A lysine on one helix of the target, a cyclase (possibly just one domain of it), is surrounded by three aromatic rings and a glutamate from the starting nanobody. All structures and binding effects described here come from computation, not measurement.

Target sequence: MEWTGVRYAEGPSVEVRIWIDAPPQRVWAFASDIARMPERSGELQAVEWLDGAVAPARGACFAGHNEHEAFGEWTTVSHVVECEAPRVFGWAVTDPEHPSATWRFSLRERDGGTELTHWMRMGPARSGVSLAIERMPEKEQKIVFVRMRELELGMSATVEAIKALAESGAESGAGADAVTGADADTVTGSERDA

Starting nanobody: EVQLQASGGGLVQAGGSLRLSCAASRSISRFFELGWYRQAPGKQRELVASIYGTFFTEYPDSVKGRFAISRDNAENTVYLQMNSLKPEDTAVYYCNTETYLGEDFWGQGTQVTVSS

Predicted starting complex, target first:
């Protein structure tokens, strides 16, 4: 990712893509199983379905539990806004009408396997990123760029993990790491006061 | 809280090299900004290198091309490689980190003396 000088209000986005030697339905089983695959990059620790939900479905909610050495611990709530197996699984962080971040896995058949695309957009609602910008407004573009690069690395690790699991042929409860980096972006300053 | 300890200073002839280390008491992997500053006697402290995240570096013109900042997240350590040293580089060197909250943490300095 190269420097572009993008600002928070411009809706900064990150996308990673990988080809997986497995059919889309198999890749879907790992990509949509968000509750079993907390990110191992140091932020997301656990995911729990909420309000009686037990599986991915449009309208289902889940909590993400996060840790970061600088921000401490915080929890986010996300709403599944797209769920069309085996093609798309997407969620909005905080409020689906005014999200603090939006996330998606997109799957398409390609070359006898699956092209898995993982994408996210920051904002437009307040998040941990916008709070950092409020404290250091002169550093906005650097804050956004650093977070985009950090998310790109975490998202790349997630799709690599999904690839490894989908290509292994195993029926696995030890799922691929799922990136819910929106959890880090939706945290307000109140968790840092804790 | 982050405690920072700079080391690796010393006496070196002009044209020589030194590598400074800054050990952190906590993981540095998620810090927004890590930096090196220097202060010569009778002068204000000045920035000599910054690294934002793991990859975006900035240097003032006075050291660009001669100094390189790097980080080792596994060792919780930030480095400053100083090459082609000049007597004007003589100073106490300090490491610094800034969080996403705008909080500054400073280490104790290490003396670098460059003789002609």
């Amino acid at each position: 990712m190269e420097w572009t000088g993008v600002r928070y209000a411009e809706g900064p986005s990150v996308e990673v893509r990988i080809w997986i030697d497995a059919p889309p339905q198999r890749v879907w089983a790992f990509a949509s199983d968000i509750a079993r695959m907390p990110e191992r990059s140091g932020e997301l620790q656990a995911v729990e379905w909420l309000d009686g939900a037990v599986a991915p479905a449009r309208g289902a909610c889940f909590a993400g539990h996060n840790e970061h050495e600088a921000f401490g611990e915080w929890t986010t709530v996300s709403h599944v806004v797209e769920c069309e197996a085996p093609r798309v699984f997407g969620w909005a962080v905080t409020d689906p009408e005014h999200p603090s971040a939006t996330w998606r896995f997109s799957l398409r058949e390609r070359d006898g396997g699956t092209e898995l695309t993982h994408w996210m957009r920051m904002g437009p609602a307040r998040s941990g990123v916008s709070l950092a910008i409020e404290r250091m407004p002169e550093k906005e573009q650097k804050i956004v760029f650093v977070r985009m690069r950090e998310l790109e690395l975490g998202m790349s690790a997630t799709v690599e993990a999904i690839k490894a699991l989908a290509e292994s042929g195993a029926e696995s409860g030890a799922g691929a790491d799922a990136v819910t980096g929106a959890d880090a972006d939706t945290v307000t300053g109140s968790e840092r006061d804790a | 809280e982050v405690q920072l300890q700079a080391s690796g200073g010393g006496l070196v002839q002009a044209g020589g090299s030194l590598r400074l280390s800054c050990a952190a008491s906590r993981s540095i992997s998620r810090f927004f900004e890590l930096g090196w500053y220097r202060q010569a006697p009778g002068k204000q402290r000045e920035l000599v290198a910054s690294i934002y995240g793991t990859f975006f570096t900035e240097y003032p013109d006075s050291v660009k091309g001669r100094f390189a900042i790097s980080r080792d997240n596994a060792e919780n350590t930030v480095y400053l490689q100083m090459n082609s040293l000049k007597p004007e580089d003589t100073a106490v060197y300090y490491c610094n980190t800034e969080t996403y909250l705008g909080e500054d943490f400073w280490g104790q300095g290490t003396q670098v003396t460059v003789s002609s």

Numbering runs sequentially along each chain rather than by an antibody scheme. That lysine is the target's Lys142, and its nanobody partners are Phe32, Tyr52, Phe56 and Glu58. Every replacement is made in the nanobody and judged against the baseline, the best design so far.

## Design 1

Arg30 in CDR1 grazes the target's His68, and Tyr52 in CDR2 packs against Lys142. Can Arg30→Asn with Tyr52→Ile be expected to benefit engagement of the target?

Result: No, the pair is predicted to be highly detrimental. No reliable binding pose emerges. Losing the ring beside Lys142 may matter, but the two effects cannot be separated.

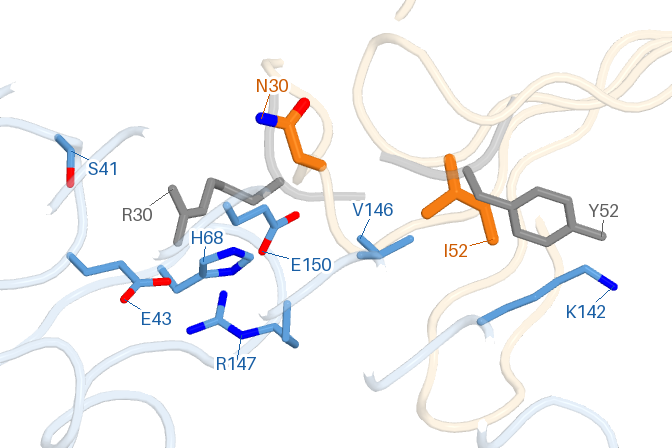
Arg30→Asn and Tyr52→Ile, overlaid on the baseline's pose near the target's His68 and Lys142, with old side chains gray, new ones orange and target residues blue. Only one of the repeated predictions is pictured each time, with dashes for its possible hydrogen bonds; the description keeps to bonds found in a majority of the models.

## Design 2

Leu101 in CDR3 only brushes the target's Arg135. Would the Leu101→Phe variant be predicted to lose its grip?

Result: No, its modelled grip tightens greatly, and it becomes the baseline. Phe101 packs against Arg135, probably because a flat ring suits arginine's planar, charged end. Elsewhere, the nanobody's Ser29 packs against and hydrogen-bonds to Glu69, while its Tyr100 gains contact with Ala70 and loses a hydrogen bond to Glu150.

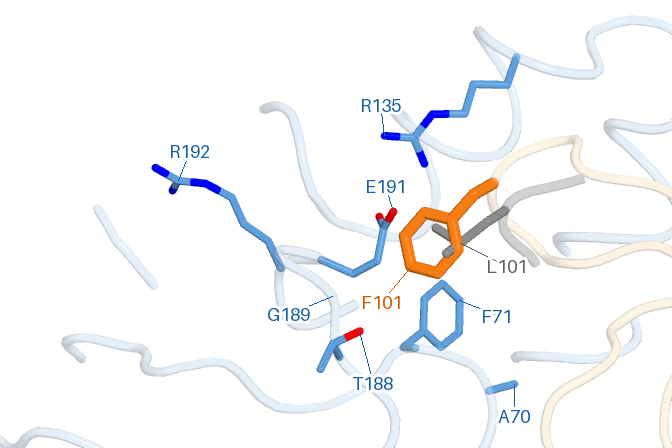
Leu101→Phe with the target's Ala70, Phe71 and Arg135.

## Design 3

Glu58 in CDR2 packs against the target's Lys142 and forms a salt bridge with it, while Phe101 rests on Arg135. Does Glu58→Tyr with Phe101→Tyr lose or gain predicted affinity?

Result: It loses a great deal of predicted affinity, and its placement becomes uncertain. Tyrosine cannot supply the salt bridge, although the added hydroxyl at position 101 could also be responsible.

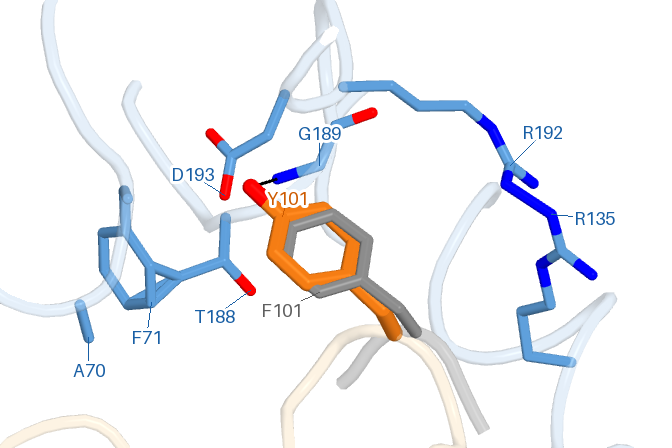
Phe101→Tyr with the target's Ala70, Phe71 and Arg135.

## Design 4

Thr54 in CDR2 has no lasting contact with the target. Can Thr54→Gly be regarded as beneficial in the model?

Result: No, it is predicted to be inconsequential, and the baseline keeps Thr54. Glycine makes no steady contact either, though neighbouring Phe55 now reaches the target's Glu150. The threonine side chain appears dispensable.

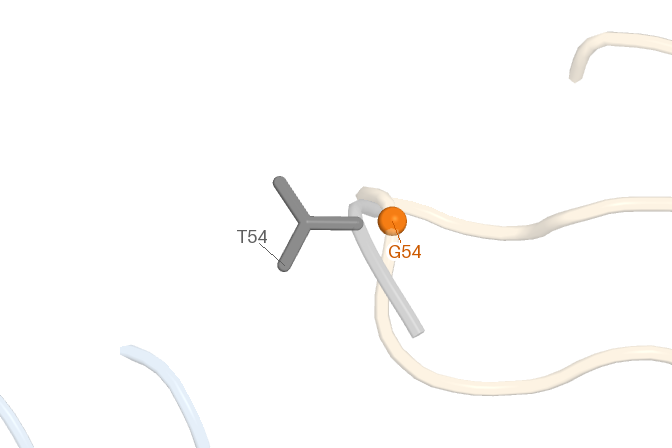
Thr54→Gly, with no target residue near enough to draw.

## Design 5

In CDR2, Tyr52 lies against the target's Lys142, and Phe55 against Phe145 and Arg149. Would Tyr52→Trp with Phe55→Tyr be expected to weaken the nanobody's hold?

Result: Yes, the predicted hold loosens greatly. Trp52 adds Val146, but Tyr55 keeps only Arg149, and the pose shifts. The nanobody's Glu33 gains a salt bridge to Lys142, while Phe56 and Glu58 stop packing on that lysine and Ser29 stops packing on Glu69. One or both larger side chains may disturb the fit.

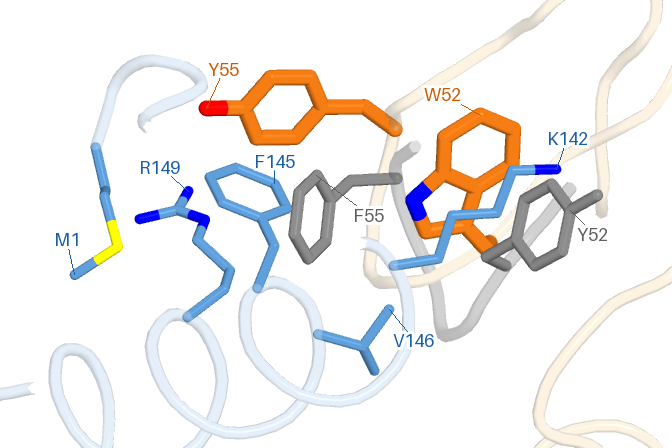
Tyr52→Trp and Phe55→Tyr with the target's Lys142, Phe145, Val146 and Arg149.

## Design 6

Phe55 covers the target's Phe145 and Arg149, while Thr99 in CDR3 just reaches Met136. Does computed affinity fall or rise with Phe55→Asp and Thr99→Tyr?

Result: Computed affinity falls sharply. Asp55 trades the ring's packing for a salt bridge to Arg149, and Tyr99 still only grazes Met136. The nanobody's Phe32 gains Met136 and Tyr100 regains its bond to Glu150, but packing on Lys142 and Glu69 thins. An exposed salt bridge may be poor compensation for a ring, though Tyr99 could contribute to the loss.

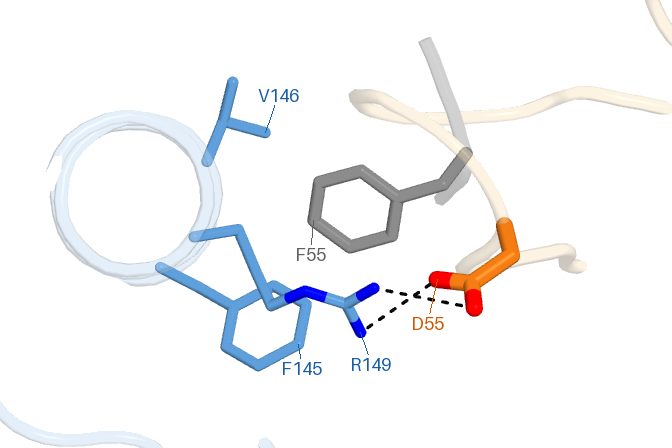
Phe55→Asp with the target's Phe145, Val146 and Arg149.

## Design 7

Tyr100 in CDR3 nestles against the target's Ala70, Phe71 and Ala132. Is Tyr100→Met predicted to help engagement?

Result: No, it is strongly detrimental in the prediction. Met100 retains Phe71 and Ala132 but loses Ala70, and the nanobody's Phe32 picks up Met136. A slim, flexible chain probably fills this hydrophobic patch less well than a broad ring.

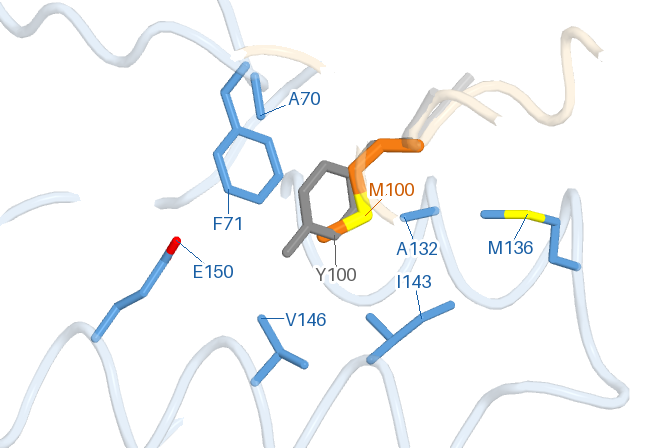
Tyr100→Met with the target's Ala70, Phe71 and Ala132.

## Design 8

Thr99 lightly touches the target's Met136, and Tyr100 sits on Ala70, Phe71 and Ala132. If Thr99→Ala and Tyr100→Asp were made together, would the modelled grip slacken?

Result: Yes, the predicted grip loosens greatly, with no dependable pose. Placing a small, charged group among nonpolar residues is a plausible cause, though Ala99 is not tested alone.

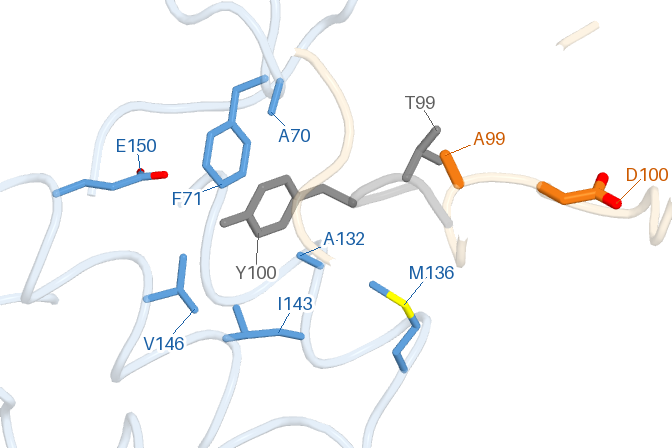
Thr99→Ala and Tyr100→Asp, overlaid on the baseline's pose near the target's Ala70, Phe71, Ala132 and Met136.

## Design 9

Phe32 in CDR1 packs among the target's Lys139, Lys142, Ile143 and Val146. Does Phe32→Val lose or gain predicted affinity?

Result: It loses predicted affinity heavily, and the model cannot place it with confidence. Valine is hydrophobic too, but probably too short to span the surface that the ring covers.

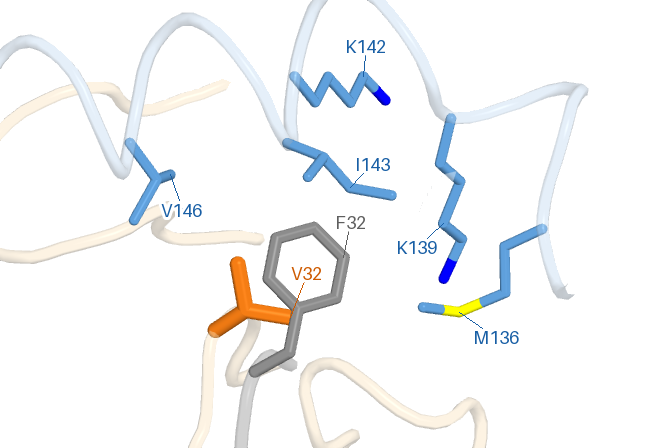
Phe32→Val with the target's Met136, Lys139, Lys142, Ile143 and Val146.

## Design 10

Phe56 in CDR2 contacts the target's Trp3, Lys142 and Phe145. Can Phe56→Asp be expected to improve engagement?

Result: No, it is computed to be very detrimental. Asp56 keeps Phe145 and forms a salt bridge with Arg149, but loses Trp3 and Lys142. The nanobody's Glu58 also stops packing on Lys142, and Tyr100 on Ala70. Aromatic packing seems worth more here than the new charge pair.

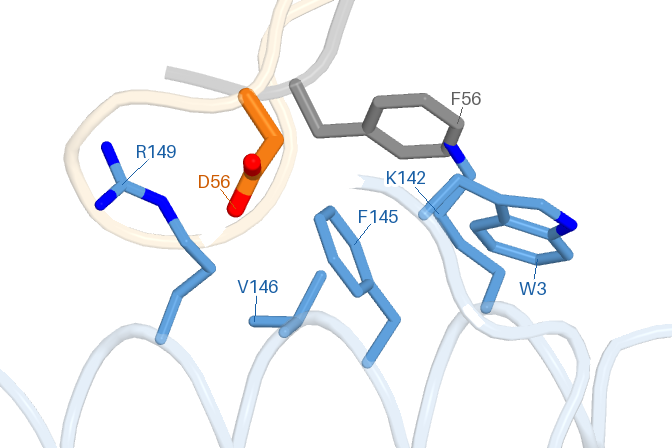
Phe56→Asp with the target's Trp3, Lys142, Phe145 and Arg149.

## Design 11

Thr99 makes only glancing contact with the target's Met136. Would Thr99→Val, which exchanges a hydroxyl for a methyl, loosen the predicted grip?

Result: Yes, the modelled grip loosens, though less than in the other losses so far. Val99 likewise grazes Met136. The nanobody's Tyr100 gains a backbone hydrogen bond with Arg135 and Phe101 reaches Leu131 and Ala132, while Glu58 stops packing on Lys142. These contacts do not readily explain the loss.

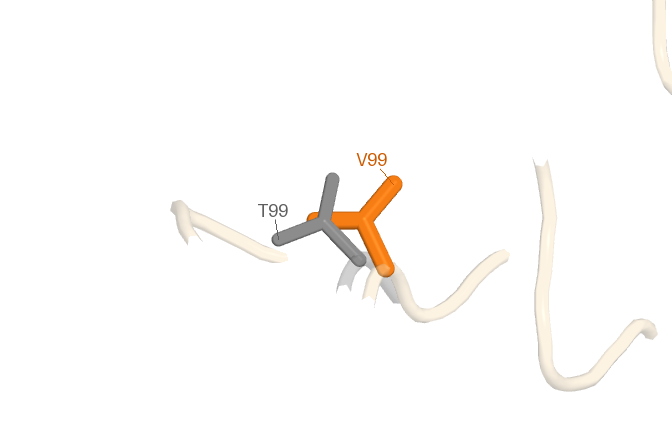
Thr99→Val, with no target residue close enough to show.

## Design 12

Gly102 in CDR3 skims the target's Arg135 and Met136. Is Gly102→Trp expected to lose or gain affinity?

Result: It suffers a large predicted loss and has no trustworthy pose. There may be little room for a side chain here, or the loop may need glycine's backbone flexibility.

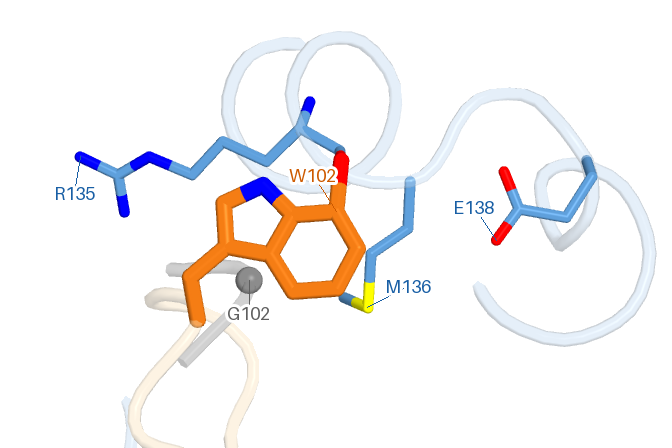
Gly102→Trp with the target's Arg135, Met136 and Glu138.

## Design 13

Thr54 stays largely clear of the target, while Tyr100 packs on its Ala70, Phe71 and Ala132. Can Thr54→Gly with Tyr100→Trp be regarded as beneficial for predicted engagement?

Result: Yes, it is predicted to be beneficial, and both replacements enter the baseline. Gly54 still makes no steady contact. Trp100 keeps Phe71 and exchanges the two alanines for Ile143 and Val146. The nanobody's Phe32 gains Met136, Phe101 swaps its packing on Arg135 for a backbone hydrogen bond, and Ser29 stops packing on Glu69.

Because Thr54→Gly alone makes little difference, tryptophan is the likely source of the gain. Its larger ring system appears to bridge the target's Phe71, on a strand, and the hydrophobic face of the helix.

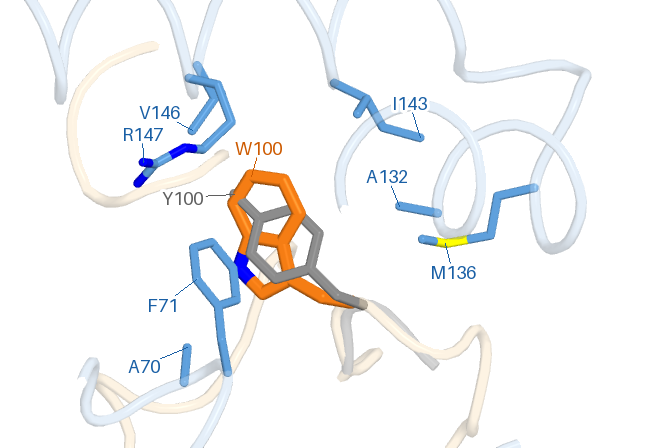
Tyr100→Trp with the target's Ala70, Phe71, Ala132, Ile143 and Val146.

## Design 14

In the new baseline, Phe56 rests against the target's Trp3 and Phe145. Would the Phe56→Arg variant be predicted to lose its hold?

Result: Yes, its computed hold weakens. Arg56 keeps both contacts, and the nanobody's Arg30 gains a salt bridge to Glu43 plus a hydrogen bond and packing with His68. Phe101 loses its backbone bond to Arg135. Arginine may imitate a ring's packing only partly, and it brings positive charge near the target's Lys142.

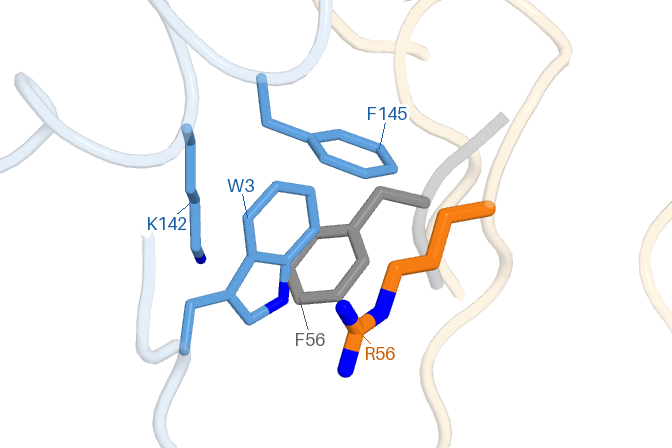
Phe56→Arg with the target's Trp3, Lys142 and Phe145.

## Design 15

Phe101 has a backbone hydrogen bond with the target's Arg135, and Gly102 brushes Arg135 and Met136. Does Phe101→Glu with Gly102→Val lose or gain modelled affinity?

Result: It loses much of its modelled affinity. Glu101 only grazes Arg135, forming no salt bridge. Val102 packs on Arg135 and Met136, and the nanobody's Trp100 gains Ala132, but its Glu98 stops packing on Met136. Removing the ring, crowding the glycine position or both may be responsible.

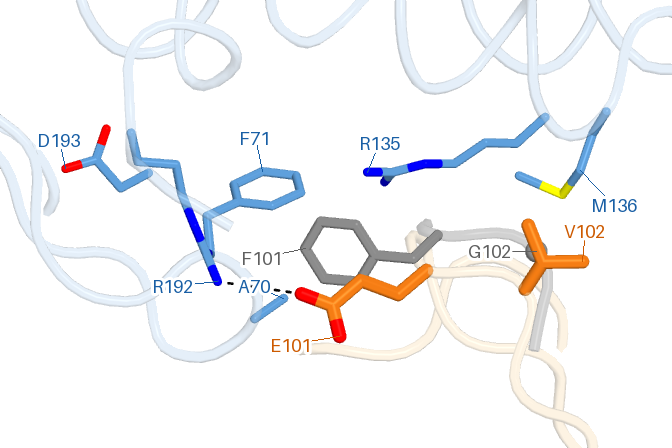
Phe101→Glu and Gly102→Val with the target's Arg135 and Met136.

## What the target asks of a binder

The best overall is design 13, which carries Thr54→Gly, Tyr100→Trp and Leu101→Phe. It is predicted to bind far better than the starting nanobody, with a confidently modelled interface.

Final nanobody: EVQLQASGGGLVQAGGSLRLSCAASRSISRFFELGWYRQAPGKQRELVASIYGGFFTEYPDSVKGRFAISRDNAENTVYLQMNSLKPEDTAVYYCNTETWFGEDFWGQGTQVTVSS

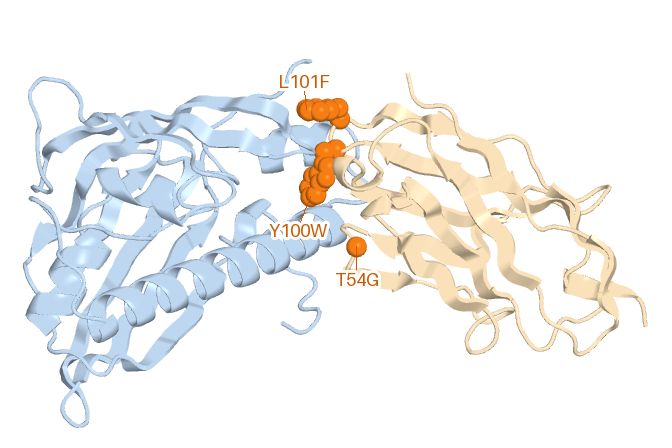
The whole final complex, with the target pale blue, the nanobody pale orange and side chains that differ from the start as orange spheres.

The predictions favor aromatic side chains along the target's helical face. The nanobody's Phe32 spans Met136, Lys139, Lys142, Ile143 and Val146, Trp100 links Phe71 to Ile143 and Val146, and Phe56 covers Trp3 and Phe145. Phenylalanine is preferred to leucine at position 101, beside Arg135. Tyr52 on Lys142 and Phe55 on Arg149, Glu150 and Leu153 complete the surface, though both are changed only in paired replacements.

Polar contacts accompany the rings. The nanobody's Glu33 and Glu98 pair with Lys139, Glu58 pairs with Lys142, and Ser27, Ser29 and Arg30 hydrogen-bond to Glu69. None of these positions is tested alone.

The predictions favor keeping Thr99 and Gly102 despite their light contacts, while position 54 accepts threonine or glycine. They argue against shrinking the rings at positions 32 and 100, adding bulk at 102, or trading an interface ring for a charged side chain, even where a new salt bridge forms.